User: The target is an LptE family protein from a Flavobacteriales bacterium.

Target sequence: MMRYISLIVLPFIVQACFSVSYSFRGGMIPGETFSIESFTNQASIVNPNLAIVFQDALQERFTNESNLKYTDREQEQNHVTFAGTINRYEISPVQGTGDVTVALNRLTISVKVIYINTKDPSLDFEKEFSSYDDFESSEDFASVEDDLMKIISEKLVALVYNETIVDW

Starting binder sequence: DLRRIIVRIMLRRLEYMKRLMRKLFQELEQRARSREEREMIRSLEKIMKEFFKEIKERIEALA

The two are predicted to dock like this:
Amino acid sequence: MMRYISLIVLPFIVQACFSVSYSFRGGMIPGETFSIESFTNQASIVNPNLAIVFQDALQERFTNESNLKYTDREQEQNHVTFAGTINRYEISPVQGTGDVTVALNRLTISVKVIYINTKDPSLDFEKEFSSYDDFESSEDFASVEDDLMKIISEKLVALVYNETIVDW
Amino acid sequence: DLRRIIVRIMLRRLEYMKRLMRKLFQELEQRARSREEREMIRSLEKIMKEFFKEIKERIEALA
Repeated sequence: MMRYISLIVLPFIVQACFSVSYSFRGGMIPGETFSIESFTNQASIVNPNLAIVFQDALQERFTNESNLKYTDREQEQNHVTFAGTINRYEISPVQGTGDVTVALNRLTISVKVIYINTKDPSLDFEKEFSSYDDFESSEDFASVEDDLMKIISEKLVALVYNETIVDW
Repeated sequence: DLRRIIVRIMLRRLEYMKRLMRKLFQELEQRARSREEREMIRSLEKIMKEFFKEIKERIEALA
């Protein structure tokens, strides 16, 4: 599978060498600034650090990969605001399929994200995003929990990011 | 007038290809197993975005 992806993508990469630009000029997202309000926990059992981990991942992605600049939520001319709730934080067994060599558990995280864009309110949304990652049932959850939260937060932020981009 | 129709068709097909590639990169990022793999996928996506922008500009110049 991975070999065929490389063969298809490689010719496009060669042609792009003559036209590559280092920056995404113009507005991928209408506006110039964004802020992130504290996400509230509405899951019954959740790591208290998850909201901070998710908010940090959100800030990092939009600062590094969008046209928006992070600003304090107290500033009056904030164009984009992220807010929301953590709705799900659950561990469940992964049901084996066929030739299973390792028993797995799955941490699933769901976040409801409220996105407000004052430059174009038609882009506003309130949507739930869900993602997961698996770990071996033999592993102590406490020992892997921080890494799982970080990985799943990055996956959730990728979903949020794709929902906000107007000009891909 | 024929030129503008052809350009419109080409732009419509380009947007369709952009949507397919956008979905492909989103799925690849969700399935990545490591931070290094995720960074590679993001780099390839950035290159592809610039490629589509260049193609769009060249098509629009034909009108």

All the structures and binding effects discussed here are computed, not measured.

The first design changes the binder's glutamine 26 to leucine. In helix 1, Gln26 rests against the target's Leu159 and hydrogen-bonds to Asn162. What happens?

Model: Predicted binding is improved, making this the running best. Leu26 gives up the hydrogen bond but packs against the target's Ala158, Leu159 and Asn162. This largely nonpolar patch probably suits a hydrocarbon side chain better than an amide.

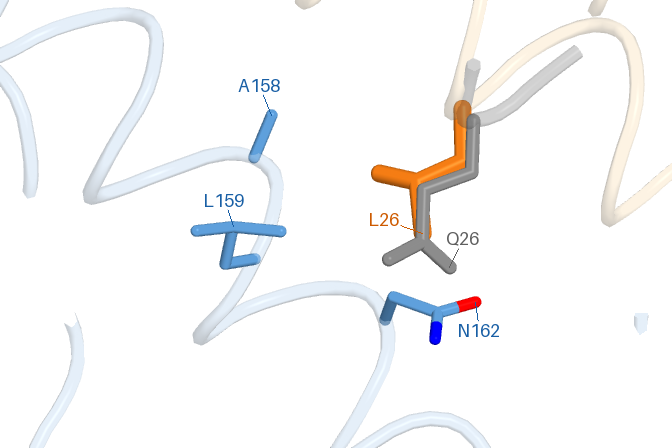
Glutamine 26 to leucine beside the target's Ala158, Leu159 and Asn162, with the old side chain gray, the new one orange and target residues blue. Dashes in these pictures mark polar contacts in a single prediction; only those that persist from model to model count as bonds in the text.

User: What about methionine 21 to isoleucine with arginine 22 to methionine? Both original residues touch the target's Trp168, and Arg22 hydrogen-bonds to the backbone of Asn162 and Ile165.

Model: Predicted binding is much weaker, and no reliable pose emerges. Methionine cannot replace arginine's hydrogen bonds, a plausible cause, though the branched Ile21 may also contribute.

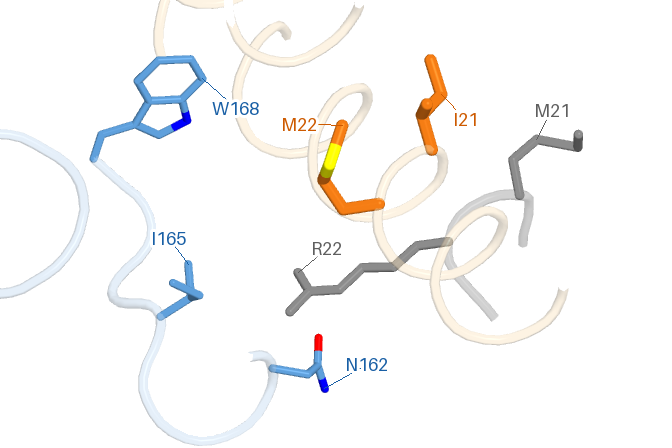
Methionine 21 to isoleucine and arginine 22 to methionine, with the target's Asn162, Ile165 and Trp168.

User: In helix 2, the binder's Met48 lies against the target's Trp168. How does methionine 48 to isoleucine fare?

Model: Predicted binding is essentially unchanged, so Met48 stays. Ile48 only grazes Trp168, suggesting that this particular contact contributes little.

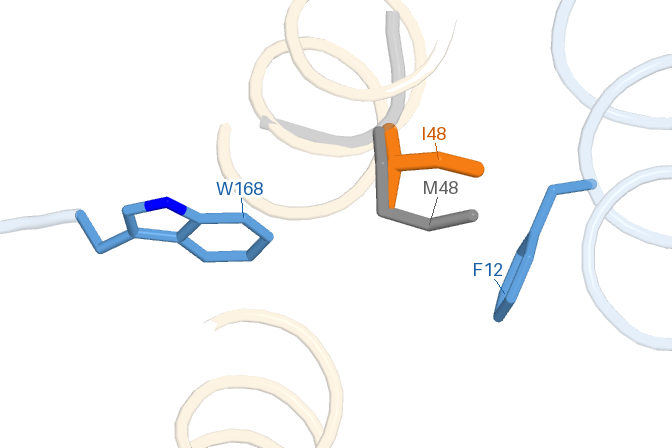
Methionine 48 to isoleucine near the target's Phe12 and Trp168, with the old binder overlaid on the new pose.

User: Next are leucine 26 to phenylalanine, lysine 46 to asparagine and phenylalanine 52 to valine. Leu26 sits on the target's Ala158, Leu159 and Asn162, Lys46 on Glu65, and Phe52 on Trp168.

Model: This design is far inferior by the score. Phe26 loses the target's Ala158, Asn46 scarcely reaches Glu65, and Val52 still touches Trp168. The binder's Gln30 also loses packing and a backbone hydrogen bond with the target's Lys155. Crowding at 26, lost charge at 46 or reduced bulk at 52 could each matter.

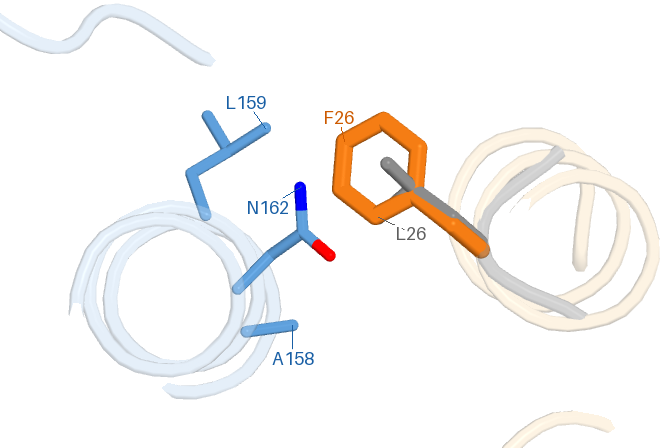
Leucine 26 to phenylalanine by the target's Ala158, Leu159 and Asn162, with the old binder overlaid on the new pose.

User: And lysine 18 to arginine, arginine 33 to valine and glutamate 57 to arginine? Lys18 leans on the target's Trp168, while Arg33 in the loop and Glu57 in helix 2 have no lasting target contact.

Model: Predicted binding is sharply reduced. Arg18 still leans on Trp168 and the other two remain out of contact, so the interface offers no clear explanation.

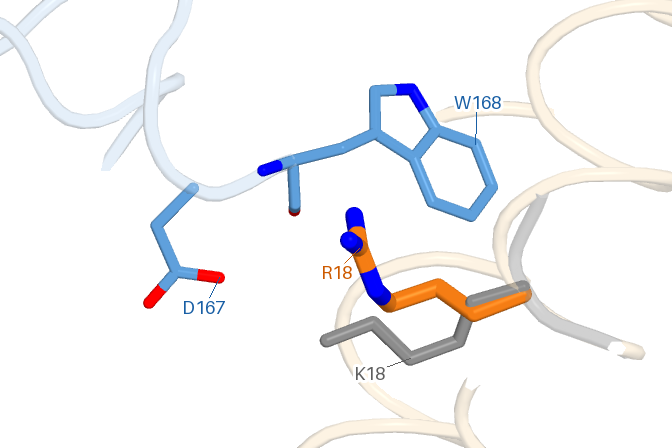
Lysine 18 to arginine near the target's Asp167 and Trp168, with the old binder overlaid on the new pose.

User: What does leucine 26 to tryptophan do alone, where Leu26 meets the target's Ala158, Leu159 and Asn162?

Model: It leaves predicted binding far weaker, with no dependable pose. The likely problem is size: this patch on a target helix accommodates leucine, but a large, rigid ring may hold the helices apart. That would also fit the earlier design containing Phe26.

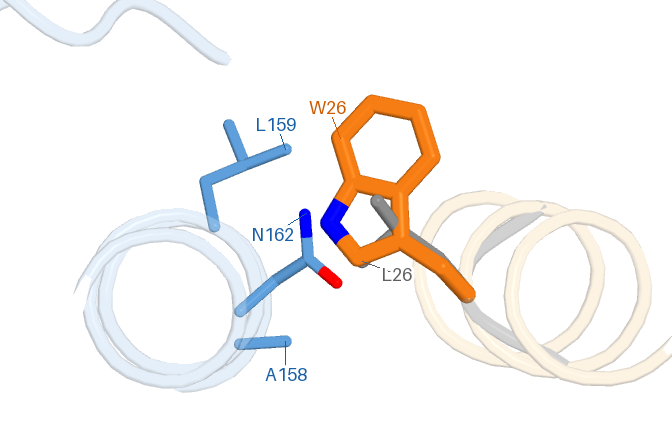
Leucine 26 to tryptophan, overlaid on the earlier design's pose, with the target's Ala158, Leu159 and Asn162.

User: Consider arginine 35 to serine with lysine 46 to arginine, both in helix 2. Arg35 has no steady partner, and Lys46 touches the target's Glu65.

Model: Predicted binding is stronger, and both substitutions enter the running best. Arg46 forms a salt bridge with Glu65, while Ser35 brushes the target's Lys150, Ile151 and Glu154. The new charge pair may help, as may removing a positive charge near Lys150, but their effects cannot be separated.

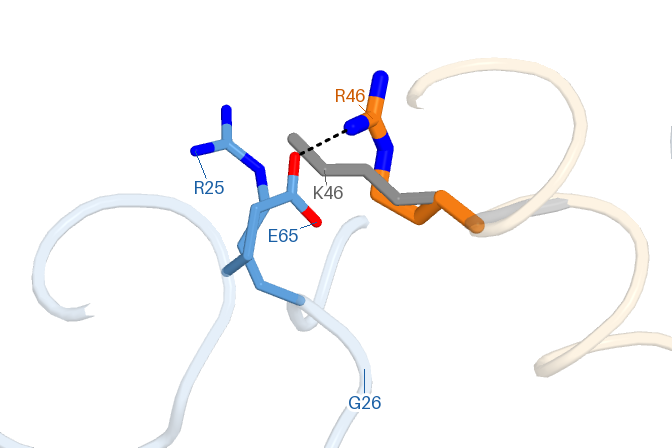
Lysine 46 to arginine with the target's Arg25, Gly26 and Glu65, the old binder overlaid on the new pose.

User: How about arginine 42 to glutamate with isoleucine 47 to tryptophan? Arg42 forms salt bridges with the target's Glu60 and Glu65 while lying near Arg61, and Ile47 touches Cys17.

Model: The pair is inferior by the score. Glu42 pairs with the target's Arg61 but loses the earlier bridges and faces Glu65's like charge. Trp47 touches the target's Ile13 instead, and the binder's Phe51 leaves the target's Ala16. The charge reversal looks like a poor trade, although the tryptophan could share responsibility.

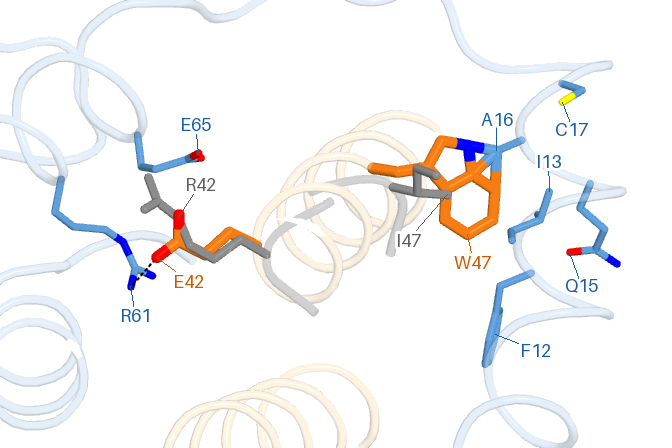
Arginine 42 to glutamate and isoleucine 47 to tryptophan, with target residues including Ile13, Cys17, Arg61 and Glu65.

User: The binder's Gln30 packs against the target's Lys155 and Leu159, with hydrogen bonds to Lys155 that involve both backbones. What follows from glutamine 30 to arginine?

Model: Predicted binding is greatly reduced. The pose moves, the hydrogen bonds disappear, and Arg30 makes only glancing contact with the target's Tyr132 and Lys155. A longer, positive side chain probably fits badly beside that lysine.

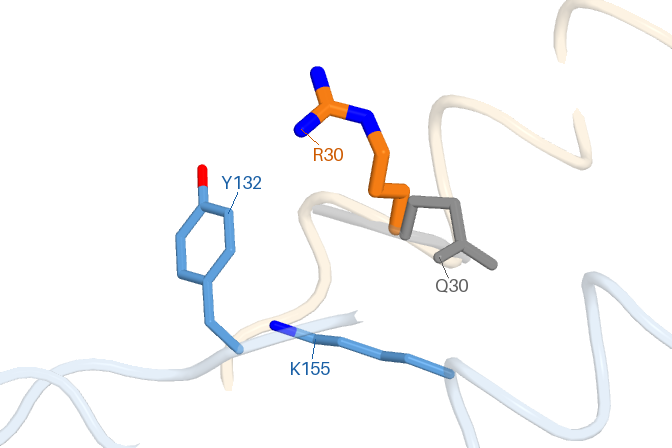
Glutamine 30 to arginine near the target's Tyr132 and Lys155, with the old binder overlaid on the new pose.

User: What about arginine 8 to glutamate? Arg8, early in helix 1, has no persistent contact with the target.

Model: Predicted binding stays about level, and Arg8 is retained. Although the pose shifts, Glu8 finds no partner either, so the charge here seems unimportant.

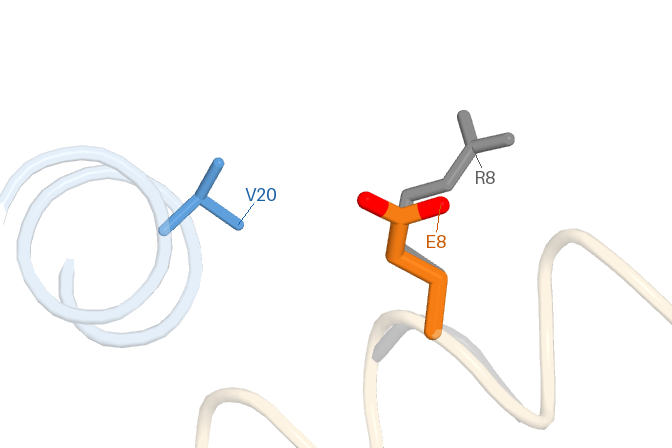
Arginine 8 to glutamate with the target's Val20, the old binder overlaid on the new pose.

User: Now take methionine 21 to glycine, arginine 22 to lysine and lysine 49 to arginine. All three original residues touch the target's Trp168. Arg22 also hydrogen-bonds to the backbone of Asn162 and Ile165, and Lys49 to Tyr161.

Model: This design is superior by the score and becomes the running best. Gly21 hardly touches Trp168, but Lys22 preserves the backbone hydrogen bonds. Arg49 packs against the target's Met28 and Trp168 and adds a salt bridge to Glu65. Keeping a donor at 22 while gaining that bridge may explain the result, though no substitution is isolated.

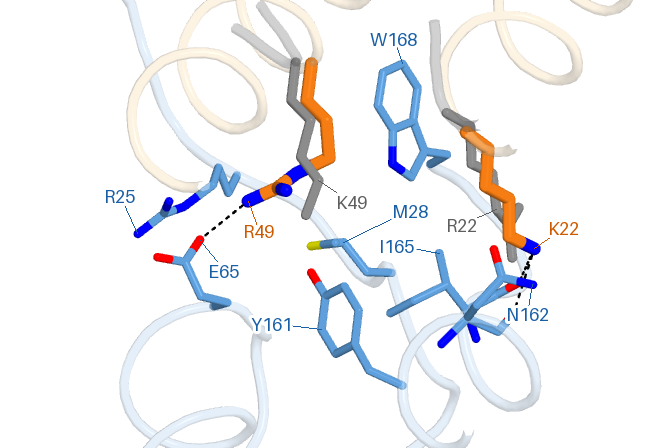
Lysine 49 to arginine and arginine 22 to lysine, with target residues including Met28, Glu65, Asn162, Ile165 and Trp168.

User: How does glutamine 30 to threonine compare, given Gln30's hydrogen bonds to the target's Lys155 and its packing on Lys155 and Leu159?

Model: Predicted binding is weaker. In a shifted pose, Thr30 keeps only the Leu159 contact. Threonine is probably too short to engage Lys155, and together with the arginine result this suggests a need for glutamine's reach and neutral amide.

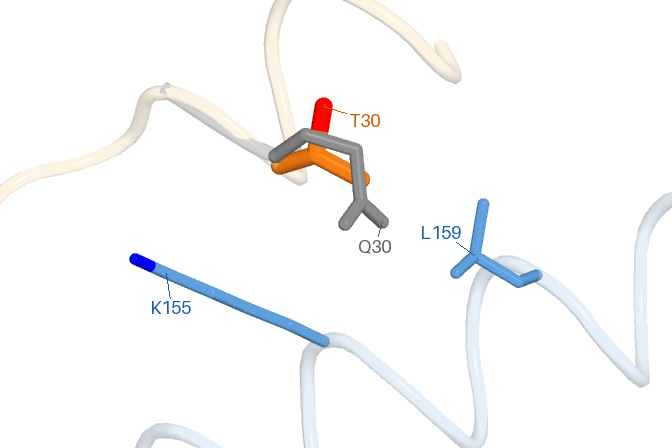
Glutamine 30 to threonine by the target's Lys155 and Leu159, with the old binder overlaid on the new pose.

User: The binder's Arg46 has a salt bridge to the target's Glu65. What does arginine 46 to glutamate do?

Model: It reduces predicted binding. Glu46 has no stable target contact, and the altered pose brings the binder's Glu45 near Glu65 too. The binder's Gln30 gains a hydrogen bond to the target's Ser131, apparently not enough to compensate. The result points to a preference for positive charge opposite Glu65.

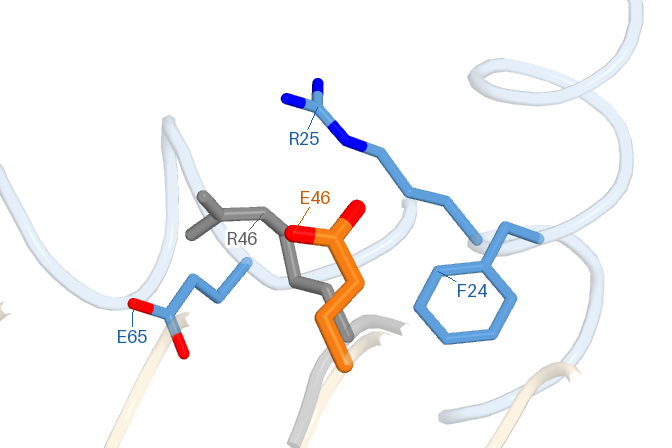
Arginine 46 to glutamate with the target's Phe24, Arg25 and Glu65.

User: And arginine 38 to methionine? In helix 2, Arg38 packs against the target's Glu154 and forms a salt bridge with it.

Model: Predicted binding is improved, so Met38 joins the running best. The bridge goes, but Met38 lies across the target's Ile151, Glu154 and Lys155. As the pose adjusts, the binder's Gln30 hydrogen-bonds to the target's Ser131, the backbone of binder Ala32 bonds to target Lys155, and binder Ser35 settles against target Lys150. A flexible nonpolar chain likely suits the isoleucine and the hydrocarbon stems of its charged neighbors, outweighing the lost charge pair.

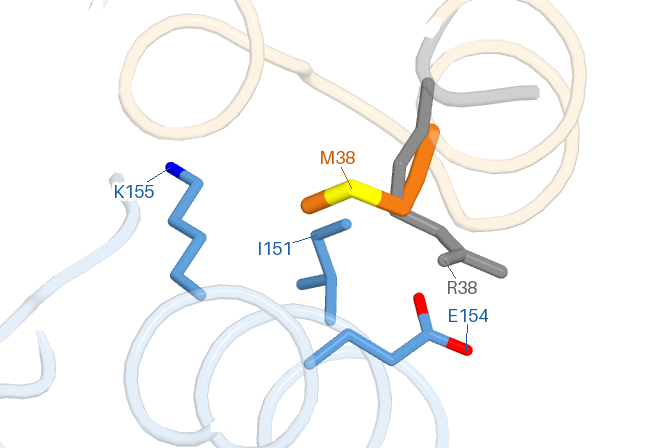
Arginine 38 to methionine against the target's Ile151, Glu154 and Lys155.

User: What about leucine 20 to glycine with glutamate 45 to arginine? Leu20 has no regular target contact. Glu45, though near the target's Glu65, forms a salt bridge with Arg61 and a hydrogen bond with Trp168.

Model: By the score, the design is markedly inferior. Arg45 loses both bonds, touches the target's Tyr161 and faces Arg61's positive charge. The pose shifts, and the binder's Arg49 loses its bridge to the target's Glu65. Repulsion is a likely cause, but Gly20, still out of contact, could also destabilize helix 1.

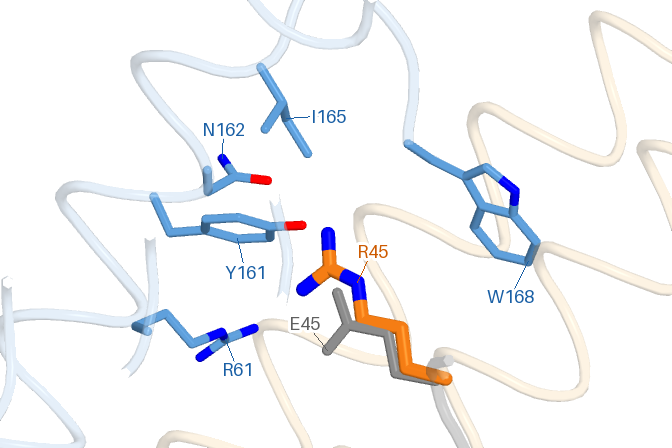
Glutamate 45 to arginine with the target's Arg61, Tyr161, Asn162, Ile165 and Trp168.

User: The binder's Arg58, late in helix 2, has no steady hold on the target. Does arginine 58 to isoleucine matter?

Model: Predicted binding is practically unchanged, and Arg58 remains. The pose moves, but Ile58 also stays out of contact, probably leaving its nonpolar surface nothing to bind.

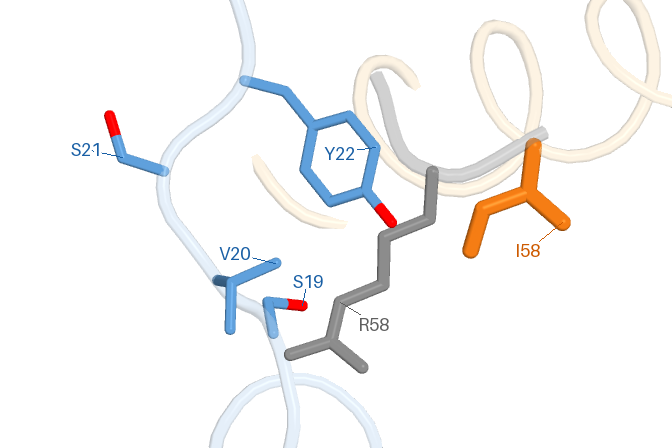
Arginine 58 to isoleucine with the target's Ser19, Val20, Ser21 and Tyr22.

User: What of isoleucine 55 to leucine? Ile55, in the same helix, also lacks a consistent target partner.

Model: The two designs are about equal by the score, so Ile55 is kept. Leu55 gains no lasting contact despite a shift in pose, as might be expected of a conservative substitution outside the interface.

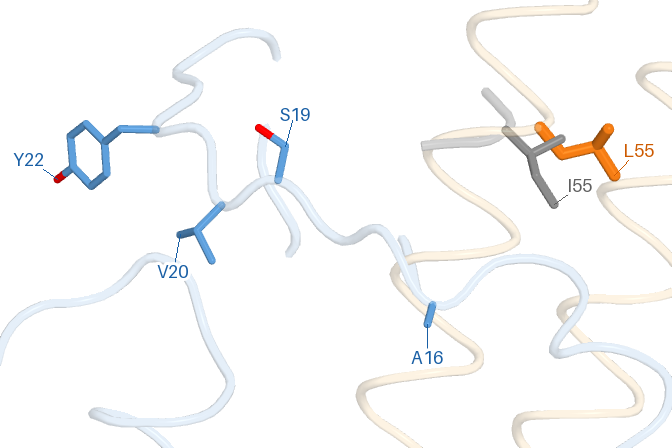
Isoleucine 55 to leucine with the target's Ala16, Ser19, Val20 and Tyr22.

User: How does lysine 56 to glutamate fare? Lys56 only skims the target's Phe24 and Asp167.

Model: Predicted binding is much the same, and the substitution is not carried forward. Glu56 sits near Asp167's like charge, and the shifted pose parts the binder's Ser35 from the target's Lys150. Both interactions may be too peripheral to matter much.

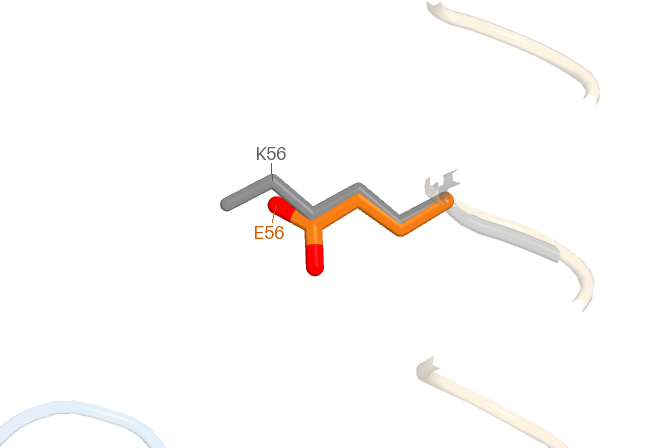
Lysine 56 to glutamate, with the old binder overlaid on the new pose and no target residue close enough to draw.

User: Which design is best overall, and what does this target want from a binder?

Model: The best is the design that introduced Met38, which also carries Gly21, Lys22, Leu26, Ser35, Arg46 and Arg49. Its predicted binding is far stronger than the starting binder's, and its interface is modelled with confidence.

Final binder sequence: DLRRIIVRIMLRRLEYMKRLGKKLFLELEQRARSSEEMEMIRSLERIMREFFKEIKERIEALA

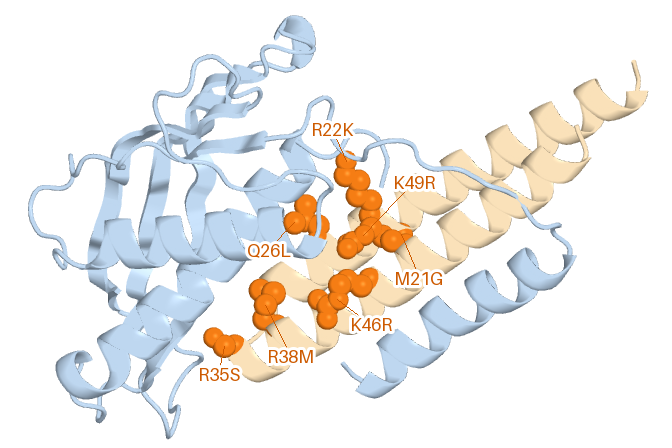
The whole final complex, with the target pale blue, the binder pale orange and side chains that differ from the start as orange spheres.

Against the target helix running from Lys150 to Asn162, the predictions favor moderately sized nonpolar side chains, leucine at binder position 26 and methionine at 38, with glutamine at 30 to hydrogen-bond to the target's Lys155 and Ser131. Single substitutions support each of these choices.

The target's Trp168 is surrounded by the binder's Lys18, Lys22, Phe25, Glu45, Met48, Arg49 and Phe52. Here the predictions appear to favor lysine or arginine at 22, able to bond to the target's backbone, while 48 tolerates isoleucine.

Around the target's Glu60, Arg61 and Glu65, they favor complementary charges: arginine at binder positions 42, 46 and 49, and glutamate at 45. Only position 46 is tested alone, so the others are less certain.

The predictions argue against large aromatic rings at binder position 26, arginine or threonine at 30, and charge reversal at 46 and probably at 42 and 45. The substitutions at 8, 55, 56 and 58 make little difference to predicted binding.